# Nanobody substitutions against a Selenomonadaceae minor capsid protein

Target, minor capsid protein from Selenomonadaceae (possibly one domain): MQIDVVRARARAEIERLYDGRCTIYRYVQGKAAGGENIKTREELYSDVSCRLSYDSAPAASDSDTVDTLAQDITLFLPPEADVPAGCYIVVSQAGKTQTYQNSGHPKVYFTHQEIKLDVVKDRV

Starting nanobody, numbered sequentially along the chain: QVQLVESGGGLVQPGGSLRLSCAASGFTISRAAMGWYRQAPGKQRELVARFLNGKYFAYADSVKGRFTISGDNAKNTVYLQMNSLKPEDTAVYYCNAVVLSTGSNYELLDYWGQGTQVTVSS

Predicted starting complex, target first:
Amino acid sequence: MQIDVVRARARAEIERLYDGRCTIYRYVQGKAAGGENIKTREELYSDVSCRLSYDSAPAASDSDTVDTLAQDITLFLPPEADVPAGCYIVVSQAGKTQTYQNSGHPKVYFTHQEIKLDVVKDRV
Amino acid sequence: QVQLVESGGGLVQPGGSLRLSCAASGFTISRAAMGWYRQAPGKQRELVARFLNGKYFAYADSVKGRFTISGDNAKNTVYLQMNSLKPEDTAVYYCNAVVLSTGSNYELLDYWGQGTQVTVSS
């Protein structure tokens, strides 16, 4: 069996686990008609099948006086989706919709990519 | 070697239609993020439409409902059907491809065509 056929089958198996949808956008610098700088929303990808995964890190063991739970939030996507730093990612999965922002470099494999996400906090 | 060749540009009256083509070689469009960008004189290049892996579509708000991106895997060609054209659609249109390298490191490689002029004028 050729390596290309094996890789295609592995990718299809991973993608069958995708039960979420995401839309990815960023803001880009532009100019208004009067010449002032503005930022416009640029939607890079829409309604892409994906999977959101949580990985809870254990709390520090020498004292449990800190009441914080760290979570690693990872988005699984097709590897061809180029997601620049500073994108906003709206993920709908399991009846919930949440906005994230990507951080760090993605891990890219033949079958998928893994993007670390931070939750976008609302501010007043 | 990766190549992208655009065609189908031209002069058209407002309200008219054009169909742009982007013939790709050196990779398979069903395993790439294909896109159309445009650049008017004195403006920055802007994304018009995206076609990820032949499955997922995104459009700039300014073209939604008027433009349709599509692909023909057998011809390895991506199209942009442009309807209800307006003078503000006047620009050079560039085909773009983001392709995953399969060498020792998996990298996303960015390729551009030479562009095709679209002019919408009465």

Nothing here is measured in a lab: both the structures and the effect of each substitution are computed predictions.

## 1. Ala58Gly

The Ala58Gly mutant is predicted to bind far worse than the starting design. Ala58, in CDR2, rests against target Tyr45, whereas glycine only grazes the target's Glu43–Tyr45 stretch. The pose shifts, and binder Leu52, Asn53 and Leu108 each lose some packing. In this setting, the methyl group appears to help seat the nanobody.

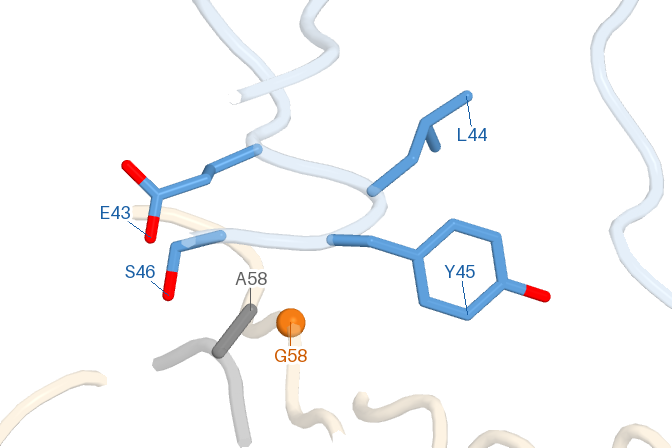
Ala58Gly beside target Glu43 to Ser46, with the old side chain gray, the new one orange and target residues blue. Here and below, any dashes link polar atoms that lie close in one sampled model; the discussion ignores those that don't recur across predictions.

## 2. Ala58Phe

Ala58Phe is likely a large setback. The model cannot place this mutant reliably, so its contacts are unknown. A phenyl ring may be too bulky for the space alanine occupies against target Tyr45.

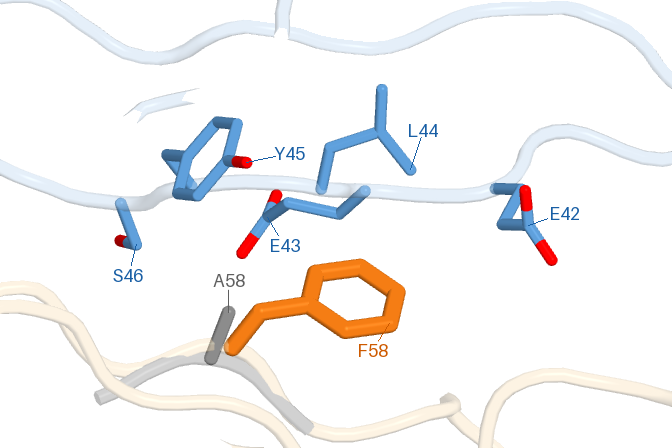
Ala58Phe laid onto the earlier design's pose, beside target Glu42 to Ser46.

## 3. Asn53Glu

Once Asn53Glu is made, the predicted interaction with the target is severely undermined. Asn53, in CDR2, lies against target Glu80 and hydrogen-bonds to it. No dependable pose emerges for the mutant, plausibly because it brings one carboxylate up to another.

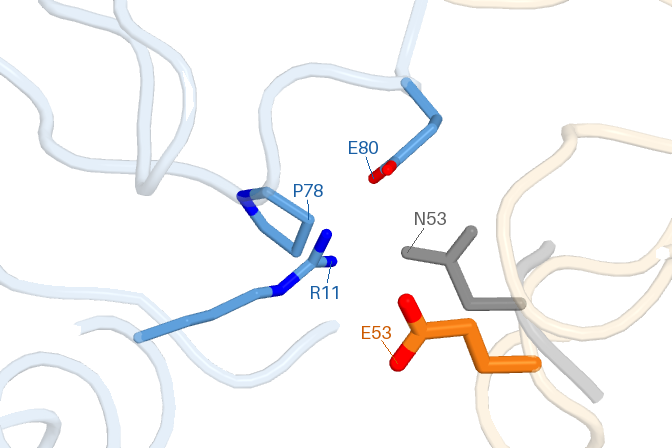
Asn53Glu laid onto the earlier design's pose, near target Arg11, Pro78 and Glu80.

## 4. Ala58His + Leu108Arg

The Ala58His + Leu108Arg mutant is a much worse predicted binder than the starting design, still the best so far. His58 lies along target Glu43–Tyr45, hydrogen-bonding to Ser46 and the Glu43 backbone. In CDR3, Arg108 keeps leucine's contacts with target Glu80 and Asp82 and adds hydrogen bonds to Gln113 and the Pro79 backbone. Framework Leu47 leaves target Glu42. The new bonds do not explain the loss, and this pair alone cannot show which substitution causes it.

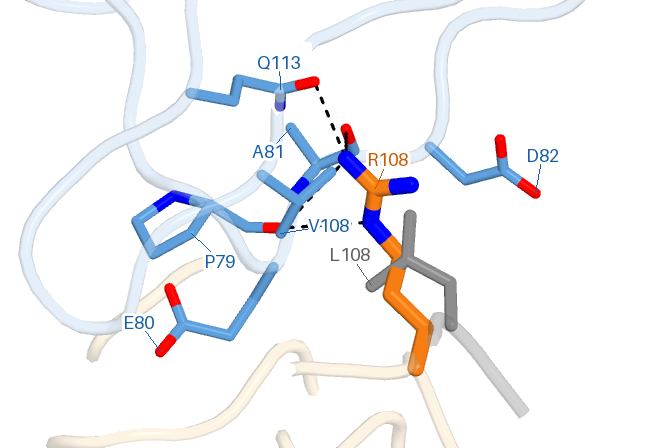
Leu108Arg with target Pro79 to Asp82, Val108 and Gln113.

## 5. Phe57Leu

Phe57Leu is likely a major setback. Phe57, in CDR2, only brushes target Ser46, yet the leucine mutant has no reliable pose. So faint a contact does not account for the result, and an effect on the shape of CDR2 is only a guess.

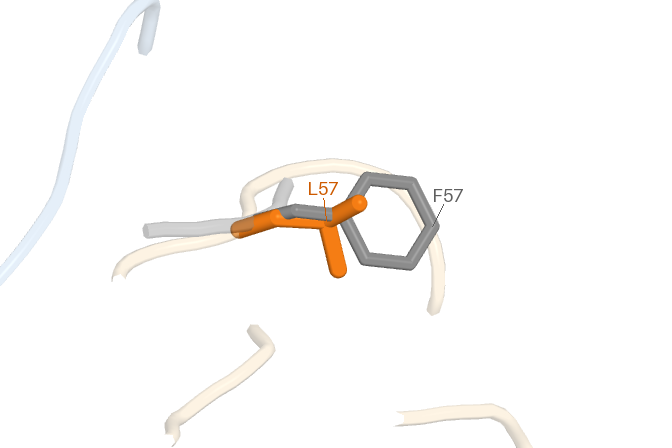
Phe57Leu, with no target residue close enough to be drawn.

## 6. Leu108Arg

With Leu108Arg alone, the predicted interaction is strengthened. Where leucine simply lay against target Glu80 and Asp82, arginine forms a salt bridge with Asp82 and hydrogen-bonds to Gln113 and the Pro79 backbone. Framework Lys64 also pairs with target Glu43. A positive hydrogen-bond donor seems to suit this acidic loop, and the loss in mutant 4 now points to His58. Arg108 is carried forward in the new best design so far.

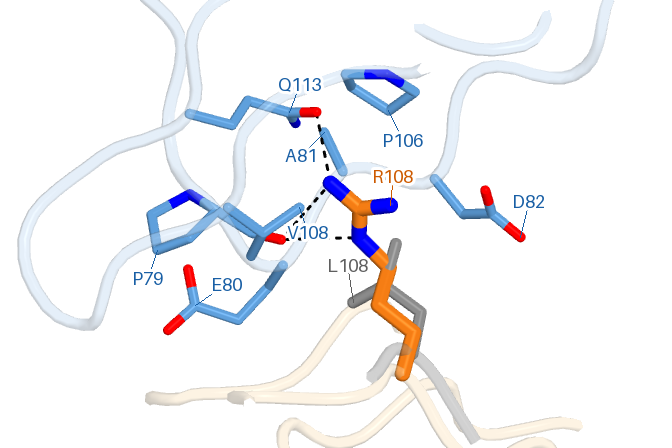
Leu108Arg with target Pro79 to Asp82, Pro106, Val108 and Gln113.

## 7. Asn105Tyr

The Asn105Tyr mutant is predicted to bind about as well as the best design so far. Neither side chain at this CDR3 position makes lasting contact with the target, so the ring probably has nothing to engage. Asn105 stays.

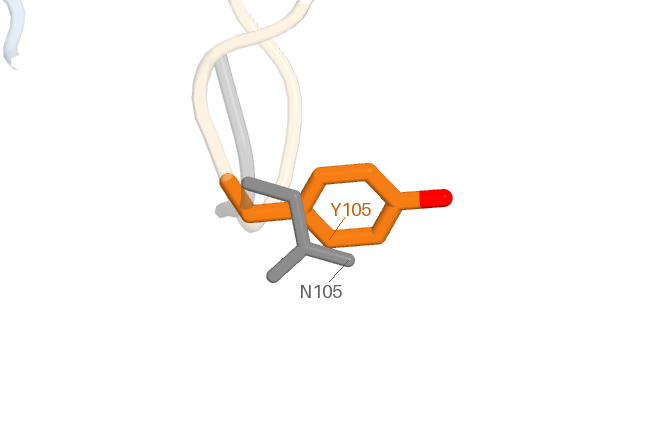
Asn105Tyr, with no target residue near enough to be drawn.

## 8. Asn105Arg

Asn105Arg is likely a wash. Arginine also finds no steady partner, and packing gained elsewhere, by binder Arg31 with target Phe110 and binder Tyr106 with target Val108, brings no clear benefit. Positive charge appears to offer little at a position that does not meet the target, and the substitution is dropped.

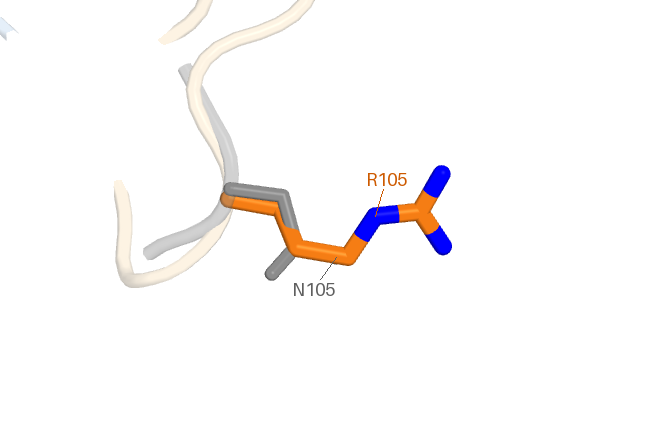
Asn105Arg, with no target residue within drawing range.

## 9. Phe57Arg + Ala58Gly

Once Phe57Arg + Ala58Gly is made, the modelled interaction is strengthened. Gly58 gives up alanine's packing against target Glu43 and Tyr45, but its neighbors form backbone-to-backbone hydrogen bonds: Arg57 with target Ser46, and Tyr59 with target Glu43. Framework Asp61 reaches target Arg41. Binder Arg108 loses its salt bridge to target Asp82 but bonds to the Ala81 backbone, while binder Leu47 and Leu52 shed some packing.

Glycine may let CDR2 lie close enough to pair with the target strand. It fared badly in mutant 1, however, so any benefit seems to depend on Arg57, Arg108 or both. The pair joins the best design so far.

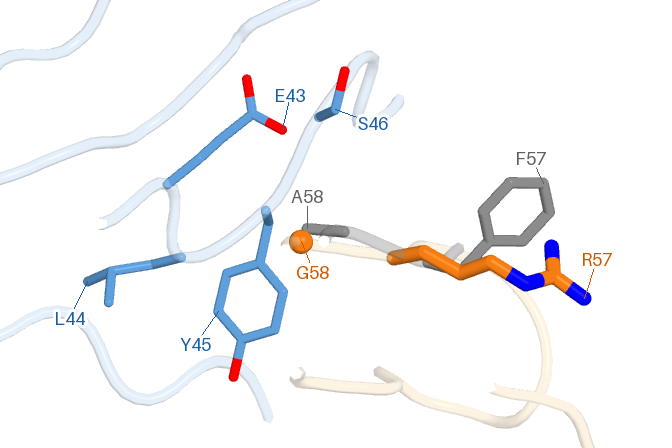
Ala58Gly and Phe57Arg beside target Glu43 to Ser46.

## 10. Arg31Gln + Tyr59Glu

The Arg31Gln + Tyr59Glu mutant is a worse predicted binder than the best design so far. In CDR1, Gln31 removes a like-charge encounter with target Arg11 but makes only glancing contacts. In CDR2, Glu59 loses tyrosine's backbone hydrogen bond to target Glu43 and puts an acid near that acid. Binder Ala33 gains packing with target Glu80 as Asn53 loses it. Disturbed strand pairing is a plausible cause, though neither substitution is tested alone.

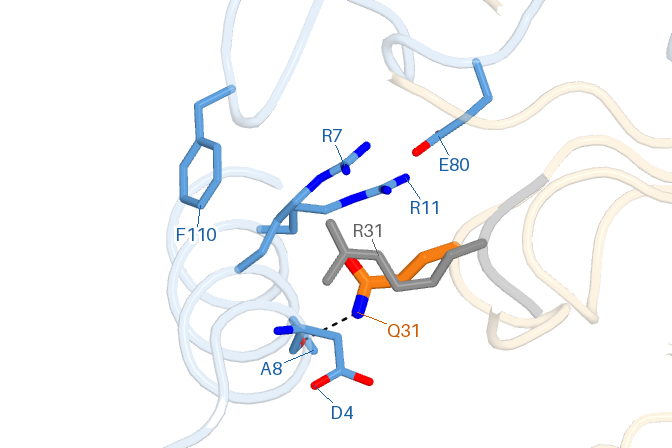
Arg31Gln with target Asp4, Arg7, Ala8, Arg11, Glu80 and Phe110.

## 11. Asn53Leu + Val98Ile

Asn53Leu + Val98Ile likely makes little difference. Leu53 trades the hydrogen bond to target Glu80 for packing against Pro78 and Glu80. In CDR3, Ile98 settles against target Asp82, which valine hardly reached, and binder Ala33 and Arg108 gain contact with target Glu80. The added packing may offset the missing bond, which is apparently dispensable here. Neither substitution is kept.

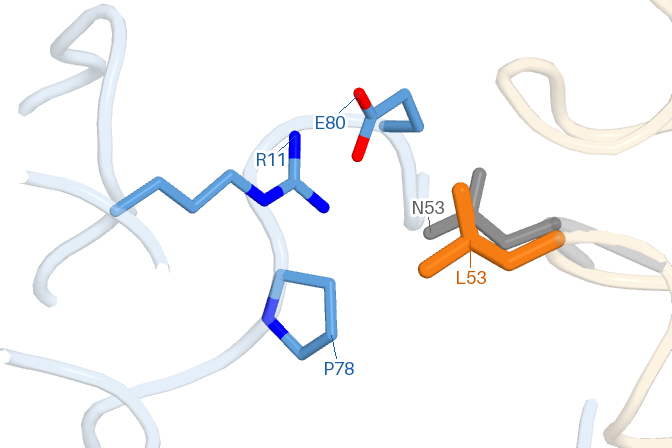
Asn53Leu near target Arg11, Pro78 and Glu80.

## 12. Ile29Val + Val98Lys + Ser104Leu

With Ile29Val + Val98Lys + Ser104Leu, the predicted interaction grows stronger. Positions 29 in CDR1 and 104 in CDR3 have no steady target contact before or after. Lys98 reaches further than valine and lies against target Asp82, a good match in charge although no salt bridge is seen. Binder Arg50 also gains packing with that aspartate, Leu100 meets target Val108, and binder Arg108 bonds to the target's Glu80 backbone. Lysine is the most direct candidate for the gain, but it is not isolated. All three enter the best design so far.

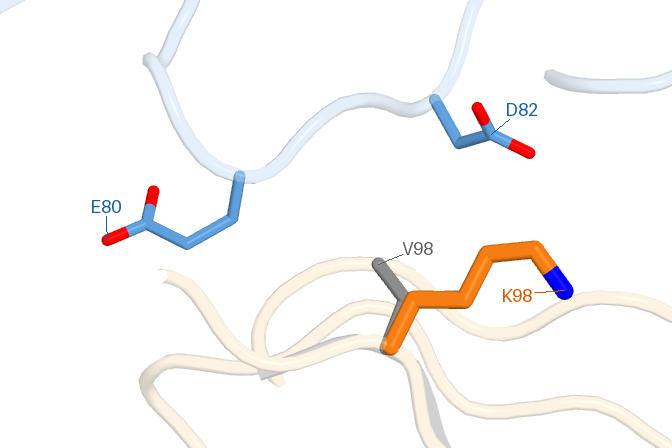
Val98Lys beside target Glu80 and Asp82.

## 13. Arg50Ile + Tyr56Ser

The Arg50Ile + Tyr56Ser mutant is predicted to bind far worse than the best design so far. Arg50, in CDR2, links the target's strand and acidic loop: it lies against Leu44, hydrogen-bonds to Tyr45, and holds Asp82 by a salt bridge and a bond to its backbone. Isoleucine keeps only packing with Tyr45. Nearby, Ser56 still touches target Val48 but swaps tyrosine's packing against Asp47 for a hydrogen bond to its backbone. Losing the arginine's network is the likelier cause, though the smaller residue at 56 may contribute.

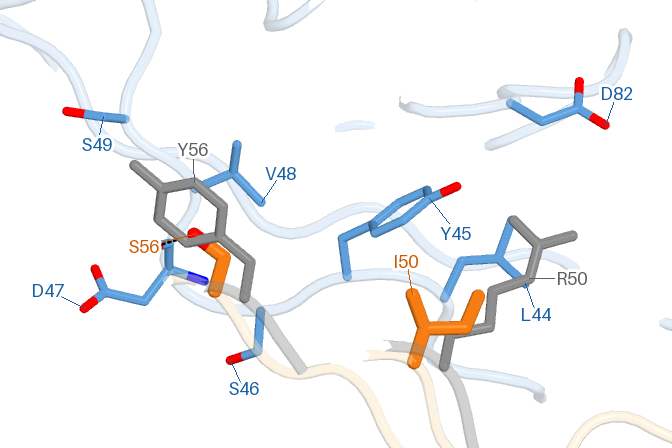
Tyr56Ser and Arg50Ile with target Leu44 to Ser49 and Asp82.

## 14. Ala33Pro + Asn53Gln + Arg57Gly

Ala33Pro + Asn53Gln + Arg57Gly is likely a large setback. Pro33, in CDR1, presses against target Tyr45 and Glu80, which alanine only skimmed. Gln53 loses asparagine's hydrogen bond and packing with target Glu80, while Gly57 preserves the backbone pairing with target Ser46. Binder Arg50 loses its packing and backbone bond with target Asp82. Together the substitutions seem to loosen the hold on the acidic loop, but none can be singled out.

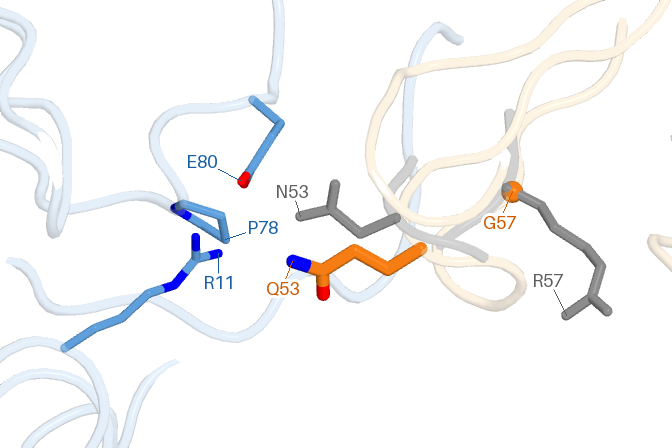
Arg57Gly and Asn53Gln, shown with target Arg11, Pro78 and Glu80.

## 15. Ala32His + Gly58Asn + Leu100Ile

Once Ala32His + Gly58Asn + Leu100Ile is made, the predicted interaction is badly undermined. His32, in CDR1, is as marginal to target Glu80 as alanine was. Asn58 meets target Tyr45 and bonds to the Glu43 and Leu44 backbone. In CDR3, Ile100 keeps leucine's contacts with target Pro79 and Glu80 but loses Val108. Binder Arg50 exchanges its hydrogen bonds to target Tyr45 and the Asp82 backbone for one to the Leu44 backbone. A larger residue at 58 may displace CDR2, although the other substitutions could share the blame.

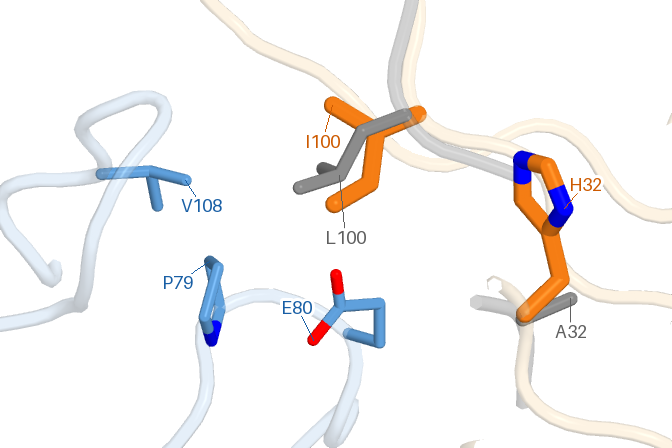
Leu100Ile and Ala32His, shown with target Pro79, Glu80 and Val108.

## 16. Gly58Arg + Tyr59Trp

The Gly58Arg + Tyr59Trp mutant is a far worse predicted binder than the best design so far. Arg58 gains a salt bridge to target Glu43 and a hydrogen bond to its backbone, but Trp59 loses tyrosine's backbone pairing and has no lasting target contact. Framework Leu47 leaves target Glu42, and binder Arg50 rearranges as in mutant 15. That recurrence suggests that bulk at 58 disturbs the fit even when it makes attractive contacts, though tryptophan's share is unknown.

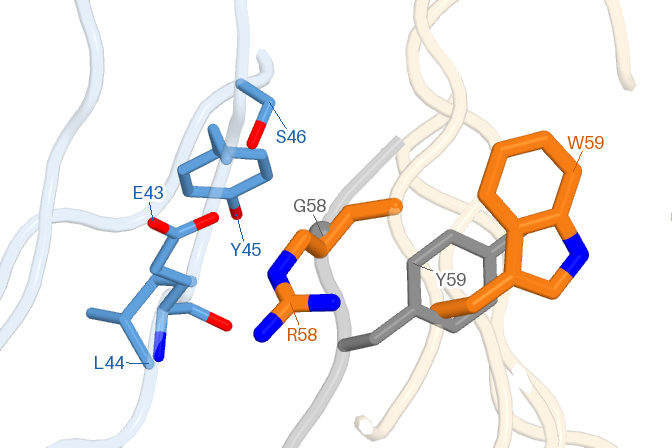
Gly58Arg and Tyr59Trp beside target Glu43 to Ser46.

## The overall best design

Mutant 12 is the overall best, carrying Ile29Val + Phe57Arg + Ala58Gly + Val98Lys + Ser104Leu + Leu108Arg. It is predicted to bind far better than the starting design, with a confidently modelled interface.

Final sequence: QVQLVESGGGLVQPGGSLRLSCAASGFTVSRAAMGWYRQAPGKQRELVARFLNGKYRGYADSVKGRFTISGDNAKNTVYLQMNSLKPEDTAVYYCNAKVLSTGLNYERLDYWGQGTQVTVSS

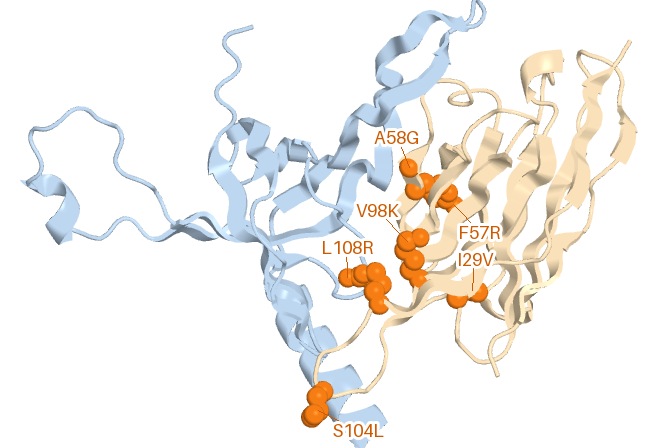
The whole final complex, with the target pale blue, the binder pale orange and side chains that differ from the start as orange spheres.

## What this target wants from a binder

At the target's Pro79–Asp82 loop, the predictions favor long, positive side chains. Binder Arg50 and Arg108 both form salt bridges with Asp82 and bond to the loop's backbone, with Lys98 alongside. Of these, only Arg108 has its benefit shown in isolation. Facing target Glu80, position 53 suits asparagine and tolerates leucine when paired with Ile98.

Along the target's Arg41–Val48 stretch, they favor a close-lying CDR2, with Arg57 and Tyr59 pairing through their backbones and a very small residue between them. That residue is glycine in the company of Arg57 and Arg108, but alanine in the starting context. Framework Asp61 and Lys64 complement target Arg41 and Glu43.

Hydrophobic side chains complete the modelled interface: binder Leu52 against target Tyr45 and Ala81, Tyr56 against Asp47 and Val48, Leu100 against Pro79 and Val108, and Tyr106 against Val108–Phe110.

The predictions argue against anything larger than alanine at 58, leucine at 57 and glutamate at 53, and less directly against replacing Arg50 or Tyr59. Changing position 105 offers little. New hydrogen bonds and salt bridges appear not to pay when they disturb the backbone pairing or Arg50's link between strand and loop.